Target, an LpdD-like chaperone-like domain-containing protein from Paenibacillaceae (possibly one domain of it): MSSQKIDSKWSEAIRIRSIRMGVDVAFIVTGGKAHIGAAATAYWSEDGNVRVNALSLPGHREEELAAELATMASRSLRRTVAVVAGLHFEQPTKQDIEAIVAEARNKMKQVLNGESGTTE

Starting antibody Fv: VH: QVQLQQSGPELVKPGASVKISCKASGYTFTKYRMNWVKQRPGQGLEWIGRINPSNGRTNYSEKFKGKATLTADKSSSTAYMHLSSLTSVDSAVYFCARGDSSGTVLSPFAYWGQGTSVTVSS VL: DILLTQSPAILSVSPGERVSLSCRASQSILEFLHWYQQRTNGSPRPLIKYASESISGIPSRFSGSGSGTDFTLNINSVESEDIADYFCQQVFGLWRTFGAGTKLELK

In silico complex, binder last:
Amino acid sequence: MSSQKIDSKWSEAIRIRSIRMGVDVAFIVTGGKAHIGAAATAYWSEDGNVRVNALSLPGHREEELAAELATMASRSLRRTVAVVAGLHFEQPTKQDIEAIVAEARNKMKQVLNGESGTTE
Amino acid sequence: QVQLQQSGPELVKPGASVKISCKASGYTFTKYRMNWVKQRPGQGLEWIGRINPSNGRTNYSEKFKGKATLTADKSSSTAYMHLSSLTSVDSAVYFCARGDSSGTVLSPFAYWGQGTSVTVSS
Amino acid sequence: DILLTQSPAILSVSPGERVSLSCRASQSILEFLHWYQQRTNGSPRPLIKYASESISGIPSRFSGSGSGTDFTLNINSVESEDIADYFCQQVFGLWRTFGAGTKLELK
Repeated sequence: MSSQKIDSKWSEAIRIRSIRMGVDVAFIVTGGKAHIGAAATAYWSEDGNVRVNALSLPGHREEELAAELATMASRSLRRTVAVVAGLHFEQPTKQDIEAIVAEARNKMKQVLNGESGTTE
Repeated sequence: QVQLQQSGPELVKPGASVKISCKASGYTFTKYRMNWVKQRPGQGLEWIGRINPSNGRTNYSEKFKGKATLTADKSSSTAYMHLSSLTSVDSAVYFCARGDSSGTVLSPFAYWGQGTSVTVSS
Repeated sequence: DILLTQSPAILSVSPGERVSLSCRASQSILEFLHWYQQRTNGSPRPLIKYASESISGIPSRFSGSGSGTDFTLNINSVESEDIADYFCQQVFGLWRTFGAGTKLELK
């Protein structure tokens, strides 16, 4: 599989910043005219499963992405993770939306592999 | 108990379409995405796509965009897959499958229907 | 799409042997890979989730390892009921993909 290169437009437009909360971490995922659209929390329950709760604000569709990123990060880091997502781009095509989601996932993969993201 | 009961075998001619049903029971239908998977004889599994029954949103594998259309009926707890413009490569067994977790689409497919055989006669 | 390459395509074994089935991803998928078993005329069932996690009701002779791009399913001591097709599935990308499978057969 060739890496489906994301146009530099999406790669530069989507950012993930991390905020430590003790041993746990929150990630702020932004793109475009960013404002909060969804949030998710993923955690390891006593039975050894990662559980996730997510919600979106009215008119926003980022809930599934937030839940997926939180789950990915919680499993990888073995910690409680919160994700706050705000992705707002003008009139995206269906293909644009798919590329934006793919870029967000790839950026989380980079952060989790120890590649530098924005730390605060 | 979670059960996924699919409609029966289909024998159709090239160019026709079919609609396969997957009736769910034993869980809250709208809380889990429903996945669809194709398996040709002697070949592996191909993910077709999924639908979120609560809002009708779909995600399709690129290969199946334009071939498959997924819908769900909340009142009957039934997911449907419509396959159009059938040719011999569409002859396969088709499964519906549900993940083991409602909160994420990253979980394995824990529950599968029995499969629906579609045969496109040449 | 993220491609999964399974090898070998066919593996012939005797009961009691330890076997390893390989799945390689075309790009890193972290731990987001599941293994499935499909017996003849049956529906698939999951064996191992998230590369290495056990699933309740699955015999302990099944185990998984790996992360990133290289993954292995191990069967500690093959039993006759383990004769089946085995598939890996990635769940990292937007689209799900399965490997082409490894057919486990009896010598």

The site was mostly helical. The heavy chain met an acidic stretch around E64 and E68, while the light chain covered M72, R75 and a helical face running from E98 to K109. Target residues have no prefix here, and antibody residues take H: or L:, numbered sequentially along each chain.

All structures and binding outcomes are computed, with no experiment behind them. Each trial edited the best design so far, called the parent.

## Trial 1: H:R33K and H:G103I

H:R33 formed a salt bridge with E64, and H:G103 only grazed V52 and A67. The variant came out about level in the prediction, and neither edit was kept. Lysine preserved the bridge and isoleucine rested against V52. H:T104 reached A67 and E68 while H:V105 lost E68, so gains and losses may have cancelled.

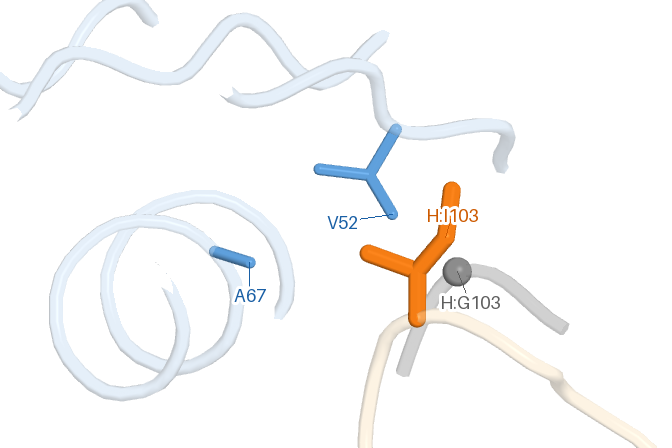
H:G103I beside V52 and A67, with the old side chain gray, the new one orange and target residues blue. Throughout, dashed lines are the polar contacts of just the one model drawn; some don't hold up in repeat predictions, and the text doesn't count them.

## Trial 2: H:R33F, L:F92V and L:R96D

H:R33 paired with E64, L:F92 lay against M72, R105 and K109, and L:R96 sat near the similarly charged R105. The edits were predicted to impair binding severely. Phenylalanine touched E64 but could not balance its charge, and H:R50 lost its bridge there too. Valine held M72 and K109 but met R105 only through a backbone hydrogen bond, while aspartate found no partner. The lost bridges and smaller side chain probably outweighed any relief from repulsion.

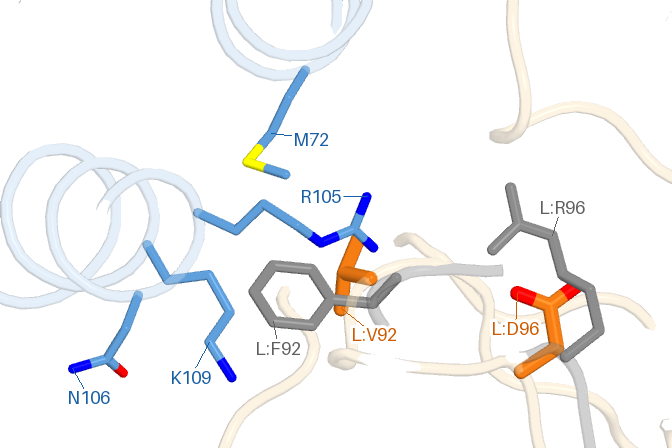
L:F92V and L:R96D with M72, R105, N106 and K109.

## Trial 3: H:R57Y, H:G103I and H:V105T

H:R57 pressed against R61, positive against positive. H:G103 skimmed V52 and A67, and H:V105 leaned on E64 and E68.

This variant came out ahead in the prediction and became the parent. Tyrosine lay against R61 and K94, neighboring H:T58 gained hydrogen bonds to K94, and isoleucine met V52. The new threonine hydrogen-bonded to E68, although H:R50 lost its bridge to E64. Removing a repulsion and offering E68 a hydroxyl both plausibly helped.

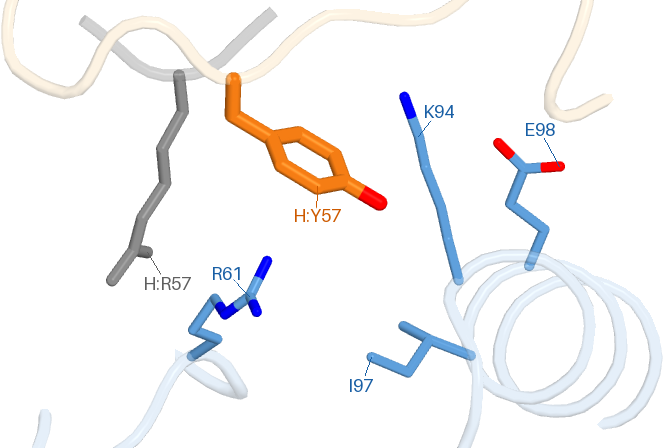
H:R57Y among R61, K94, I97 and E98.

## Trial 4: H:T105R, L:L30D and L:F92K

H:T105 hydrogen-bonded to E68, L:L30 touched K109, and L:F92 spanned M72, R105 and K109. The variant was far inferior by the score and was dropped. It could not be placed reliably on the target, leaving no contacts to interpret. One suspect is the lysine, which replaced a ring between positive residues with another positive charge.

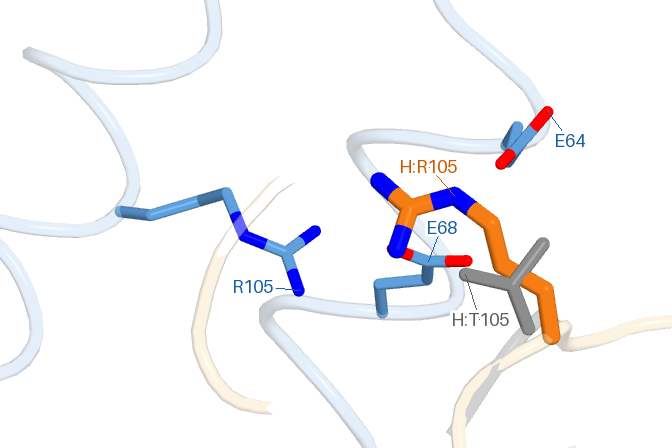
H:T105R with E64, E68 and R105, the variant overlaid on the parent's pose.

## Trial 5: H:T104V, L:L94I and L:W95R

H:T104 rested on A67 and E68, L:L94 touched E98, and L:W95 only brushed E98. The set was predicted to improve binding, and all three edits were carried forward. Valine kept the threonine's contacts, isoleucine reached R105 as well as E98, and arginine formed a salt bridge with E98. That charge pair is an appealing explanation, though the added packing may share the credit.

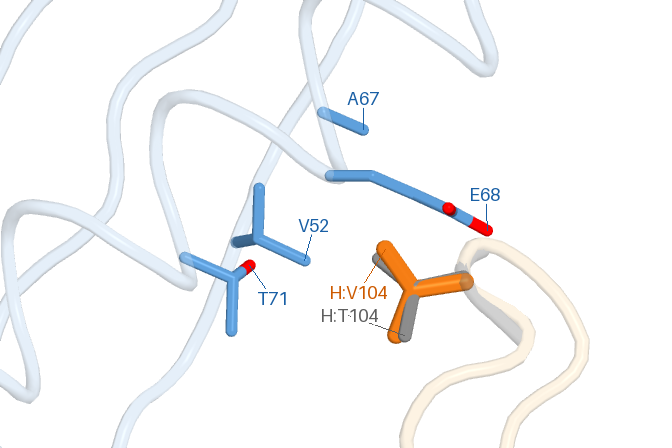
H:T104V beside V52, A67, E68 and T71.

## Trial 6: H:R33K, H:D100A and L:V91T

H:R33 bridged to E64, H:D100 had no regular target partner, and L:V91 made a backbone hydrogen bond to R105. The variant fell far behind in the prediction and was discarded. The antibody shifted, none of the new residues held the target, and H:I103 left V52. Since lysine had kept the bridge in trial 1, the other edits may have disturbed the loops supporting the interface.

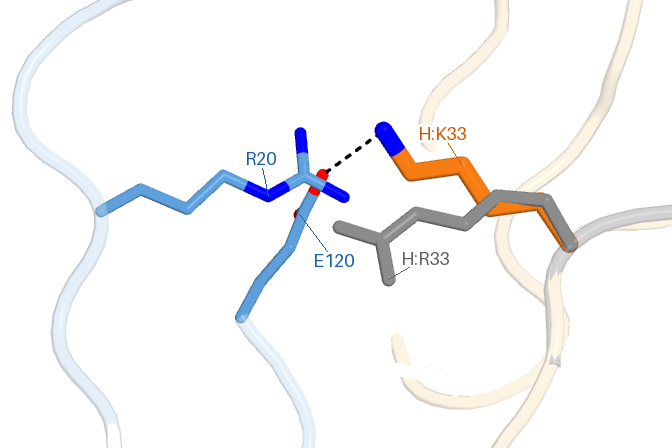
H:R33K with R20 and E120, the parent overlaid on the variant's pose.

## Trial 7: H:T58R, L:S28R and L:E31L

H:T58 hydrogen-bonded to K94, L:S28 made a backbone hydrogen bond to K109, and L:E31 formed a salt bridge with R75. A large loss of binding was predicted, so the parent stayed. H:R58 lost K94, L:R28 merely grazed N113, and leucine touched R75 without pairing its charge. Making the antibody more positive opposite these basic residues was probably a poor match.

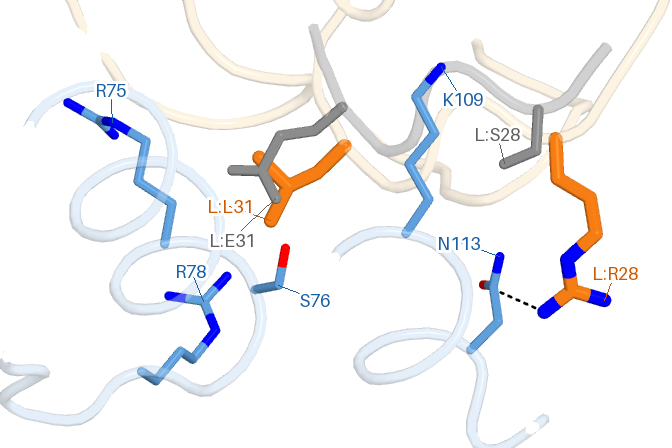
L:E31L and L:S28R with R75, S76, R78, K109 and N113.

## Trial 8: L:V91T and L:G93A

L:V91 held R105 through a backbone hydrogen bond, while L:G93 had no lasting target contact. By the score, the pair was far inferior and was not kept. Both new residues only brushed R105, and the hydrogen bond disappeared, although H:R50 regained E64. Burying a hydroxyl or restricting a flexible glycine could have altered the backbone of CDR-L3.

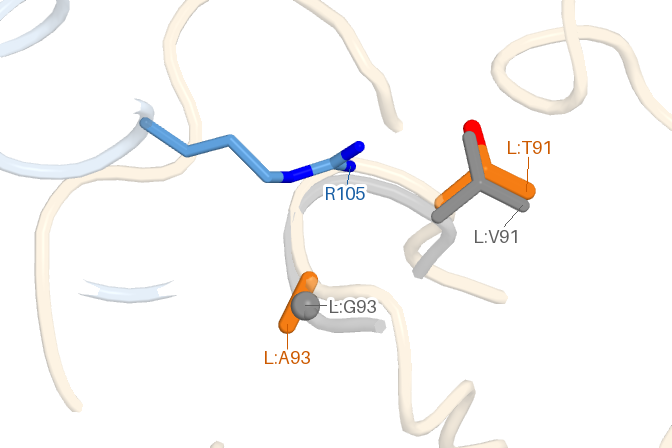
L:V91T and L:G93A beside R105.

## Trial 9: H:R33H and H:V104H

H:R33 paired with E64, and H:V104 sat against A67 and E68. These edits were predicted to impair binding greatly and were dropped. The antibody took a different pose, with H:H33 disengaged and H:H104 touching N53 and bonding backbone to backbone with V52. Histidine is mostly uncharged at neutral pH, so it was probably a poor partner for E64, and its ring may not have fitted the valine's space.

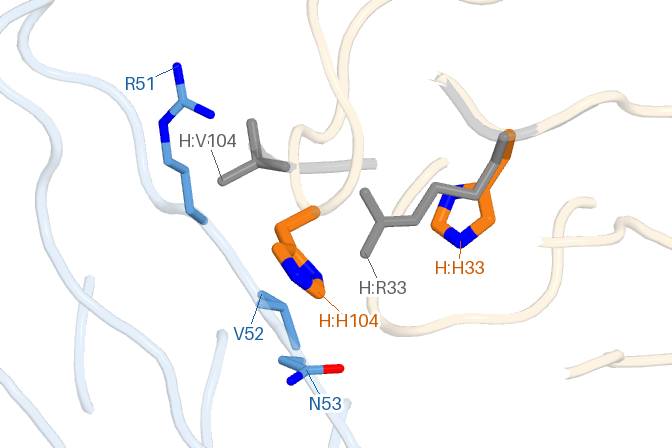
H:V104H and H:R33H with R51, V52 and N53, the parent overlaid on the variant's pose.

## Trial 10: H:R33K, L:I29V and L:R95P

H:R33 and L:R95 formed salt bridges with E64 and E98, respectively, while L:I29 had no consistent target contact. The prediction put this variant far behind, and the parent stood. Lysine kept its bridge and valine stayed off the target, but proline lost E98. That loss, perhaps with a distorted loop backbone, is the likeliest cause.

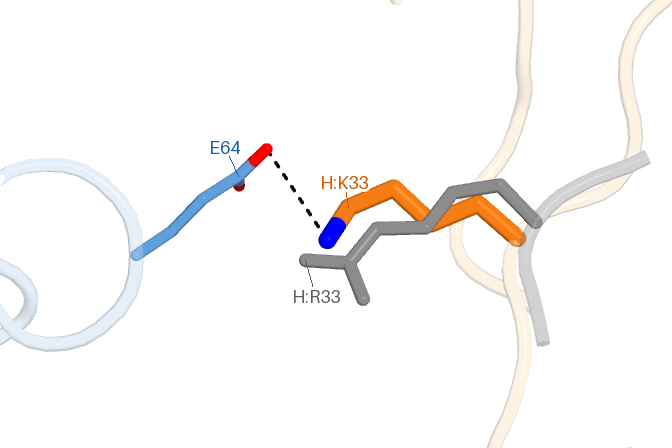
H:R33K beside E64.

## Trial 11: H:L106V, L:Q27H and L:I94F

H:L106 lay against E68 and T71, L:Q27 hydrogen-bonded to Q4 and K109, and L:I94 touched E98 and R105. Predicted binding deteriorated sharply, and the edits were discarded. No dependable pose emerged, so the cause is uncertain. Valine may have been too short to reach its helix, or phenylalanine too bulky for the isoleucine's place.

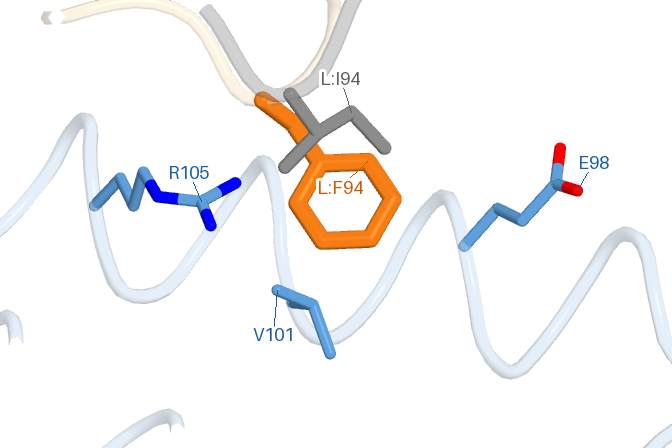
L:I94F with E98, V101 and R105.

## Trial 12: H:N55D and L:R96P

H:N55 had no stable target contact, and L:R96 still sat near the positive R105. This pair was superior by the score and became the parent.

Neither new residue engaged the target steadily, yet H:T105 gained a hydrogen bond to R105, H:N59 gained one to E98, and H:Y57 settled against K94. Removing the arginine probably eased repulsion and let R105 find a partner, though aspartate's contribution cannot be separated. The same arginine had been removed in trial 2, where accompanying edits may have masked any benefit.

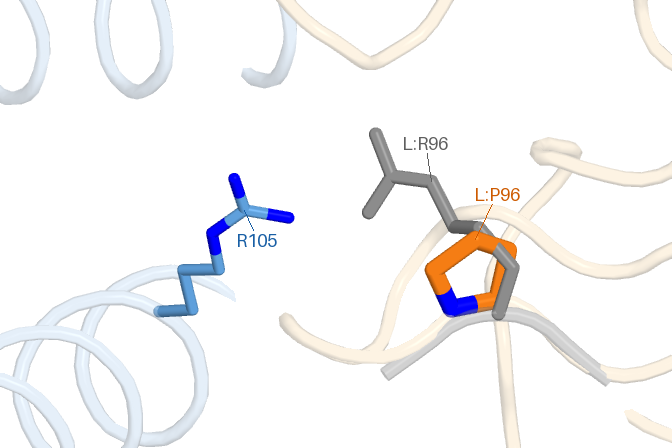
L:R96P beside R105.

## Trial 13: H:L106V, L:F32G and L:I94S

H:L106 contacted T71, L:F32 covered M72 and R75, and L:I94 nestled against E98, V101 and R105. The variant came out far behind in the prediction and was set aside. Its position on the target was unresolved. Every edit shrank a hydrophobic side chain, which probably removed too much packing surface at once.

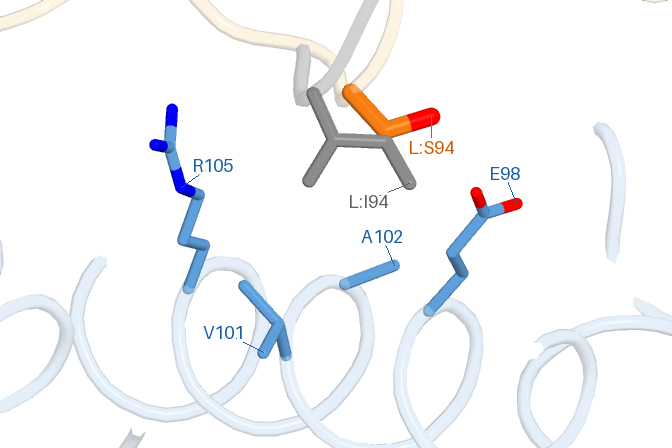
L:I94S with E98, V101, A102 and R105, the variant overlaid on the parent's pose.

## Trial 14: H:T58W, L:F32D and L:F92V

H:T58 hydrogen-bonded to K94. L:F32 and L:F92 flanked M72, the first also reaching R75 and the second R105, N106 and K109. The changes were predicted to impair binding heavily, and none was kept. There was no trustworthy pose to inspect, but losing both rings probably left M72 poorly covered, whatever attraction aspartate offered R75.

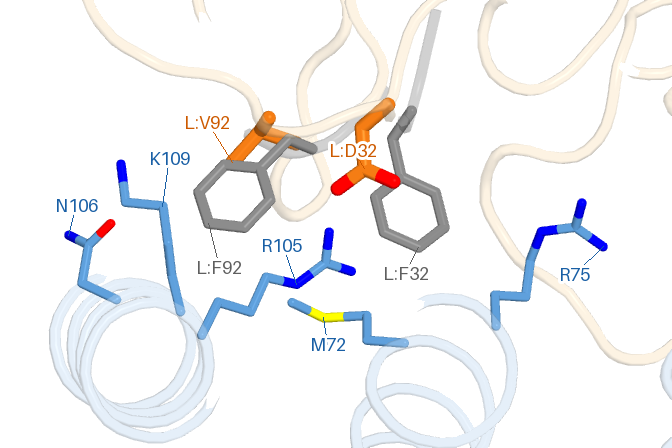
L:F92V and L:F32D with M72, R75, R105, N106 and K109, the variant overlaid on the parent's pose.

## Trial 15: H:Y57A, L:E31D and L:R95Y

H:Y57 leaned on K94, L:E31 both lay along R75 and paired with its charge, and L:R95 bridged to E98. The variant was inferior by the score, leaving the parent in place.

Alanine lost K94, and the shorter aspartate kept the R75 bridge without the packing. Tyrosine touched and hydrogen-bonded to E98, while H:T58, H:N59 and H:T105 each lost a hydrogen bond. Retaining partners for R75 and E98 may have limited the damage.

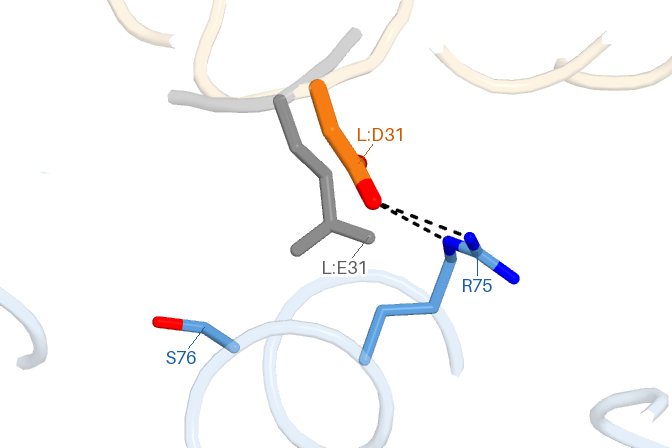
L:E31D beside R75 and S76.

## Trial 16: H:Y57F, H:N59T and L:Y50N

H:Y57 rested on K94, H:N59 hydrogen-bonded to E98, and L:Y50 lay against R75. The prediction placed the variant far behind, and it was dropped. Phenylalanine and asparagine still touched K94 and R75, respectively, but threonine only skimmed K94 and E98. The lost hydrogen bond and the missing ring beside R75 may have mattered, though the contacts do not fully explain so large a decline.

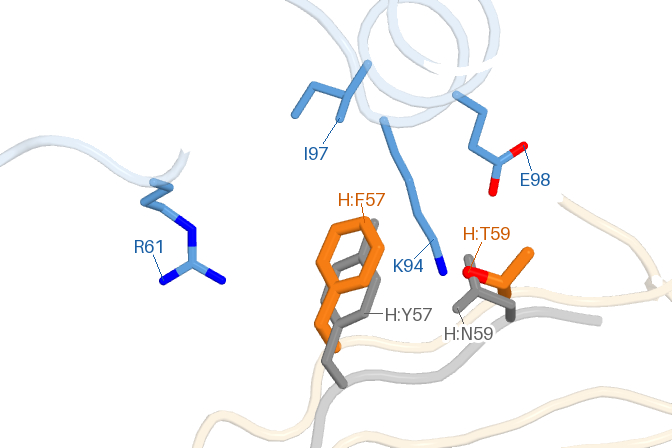
H:Y57F and H:N59T among R61, K94, I97 and E98.

## The design and its target

The best design came from trial 12 and was far superior to the start by the score, with a confidently predicted interface. It carried H:N55D, H:R57Y, H:G103I, H:T104V, H:V105T, L:L94I, L:W95R and L:R96P.

Final sequence: VH: QVQLQQSGPELVKPGASVKISCKASGYTFTKYRMNWVKQRPGQGLEWIGRINPSDGYTNYSEKFKGKATLTADKSSSTAYMHLSSLTSVDSAVYFCARGDSSIVTLSPFAYWGQGTSVTVSS VL: DILLTQSPAILSVSPGERVSLSCRASQSILEFLHWYQQRTNGSPRPLIKYASESISGIPSRFSGSGSGTDFTLNINSVESEDIADYFCQQVFGIRPTFGAGTKLELK

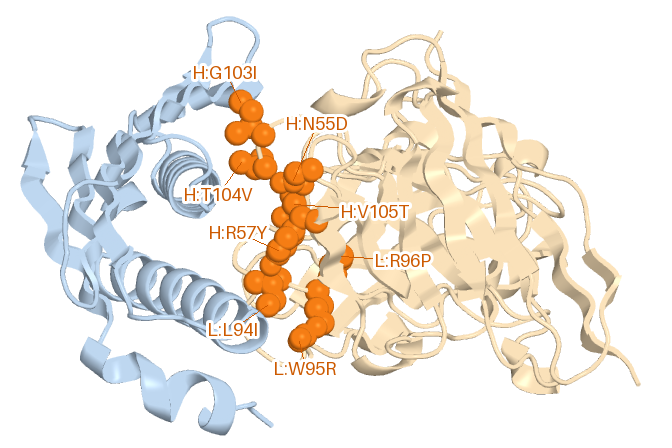
The whole final complex, with the target pale blue, the antibody pale orange and side chains that differ from the start as orange spheres.

Because edits always came in groups, preferences at single positions remain inferences. The predictions favored complementary charges: arginine at H:33 for E64, arginine at L:95 for E98, and glutamates at L:31 and L:53 for R75. Lysine at H:33 sometimes kept the bridge but never featured in an improvement. Small polar residues suited H:58, H:59 and H:105, hydrogen-bonding to K94, E98 and E68.

For packing, the predictions favored aromatic rings at L:32 and L:92 around M72, with tyrosines at L:50 and H:57 against R75 and K94. Aliphatic side chains suited H:103, H:104 and H:106 over V52, A67 and T71, and L:94 beside V101.

The predictions argued against placing positive charge near R61, K94, R105 or K109, shrinking the hydrophobic contacts, or disturbing the CDR-L3 backbone that held R105.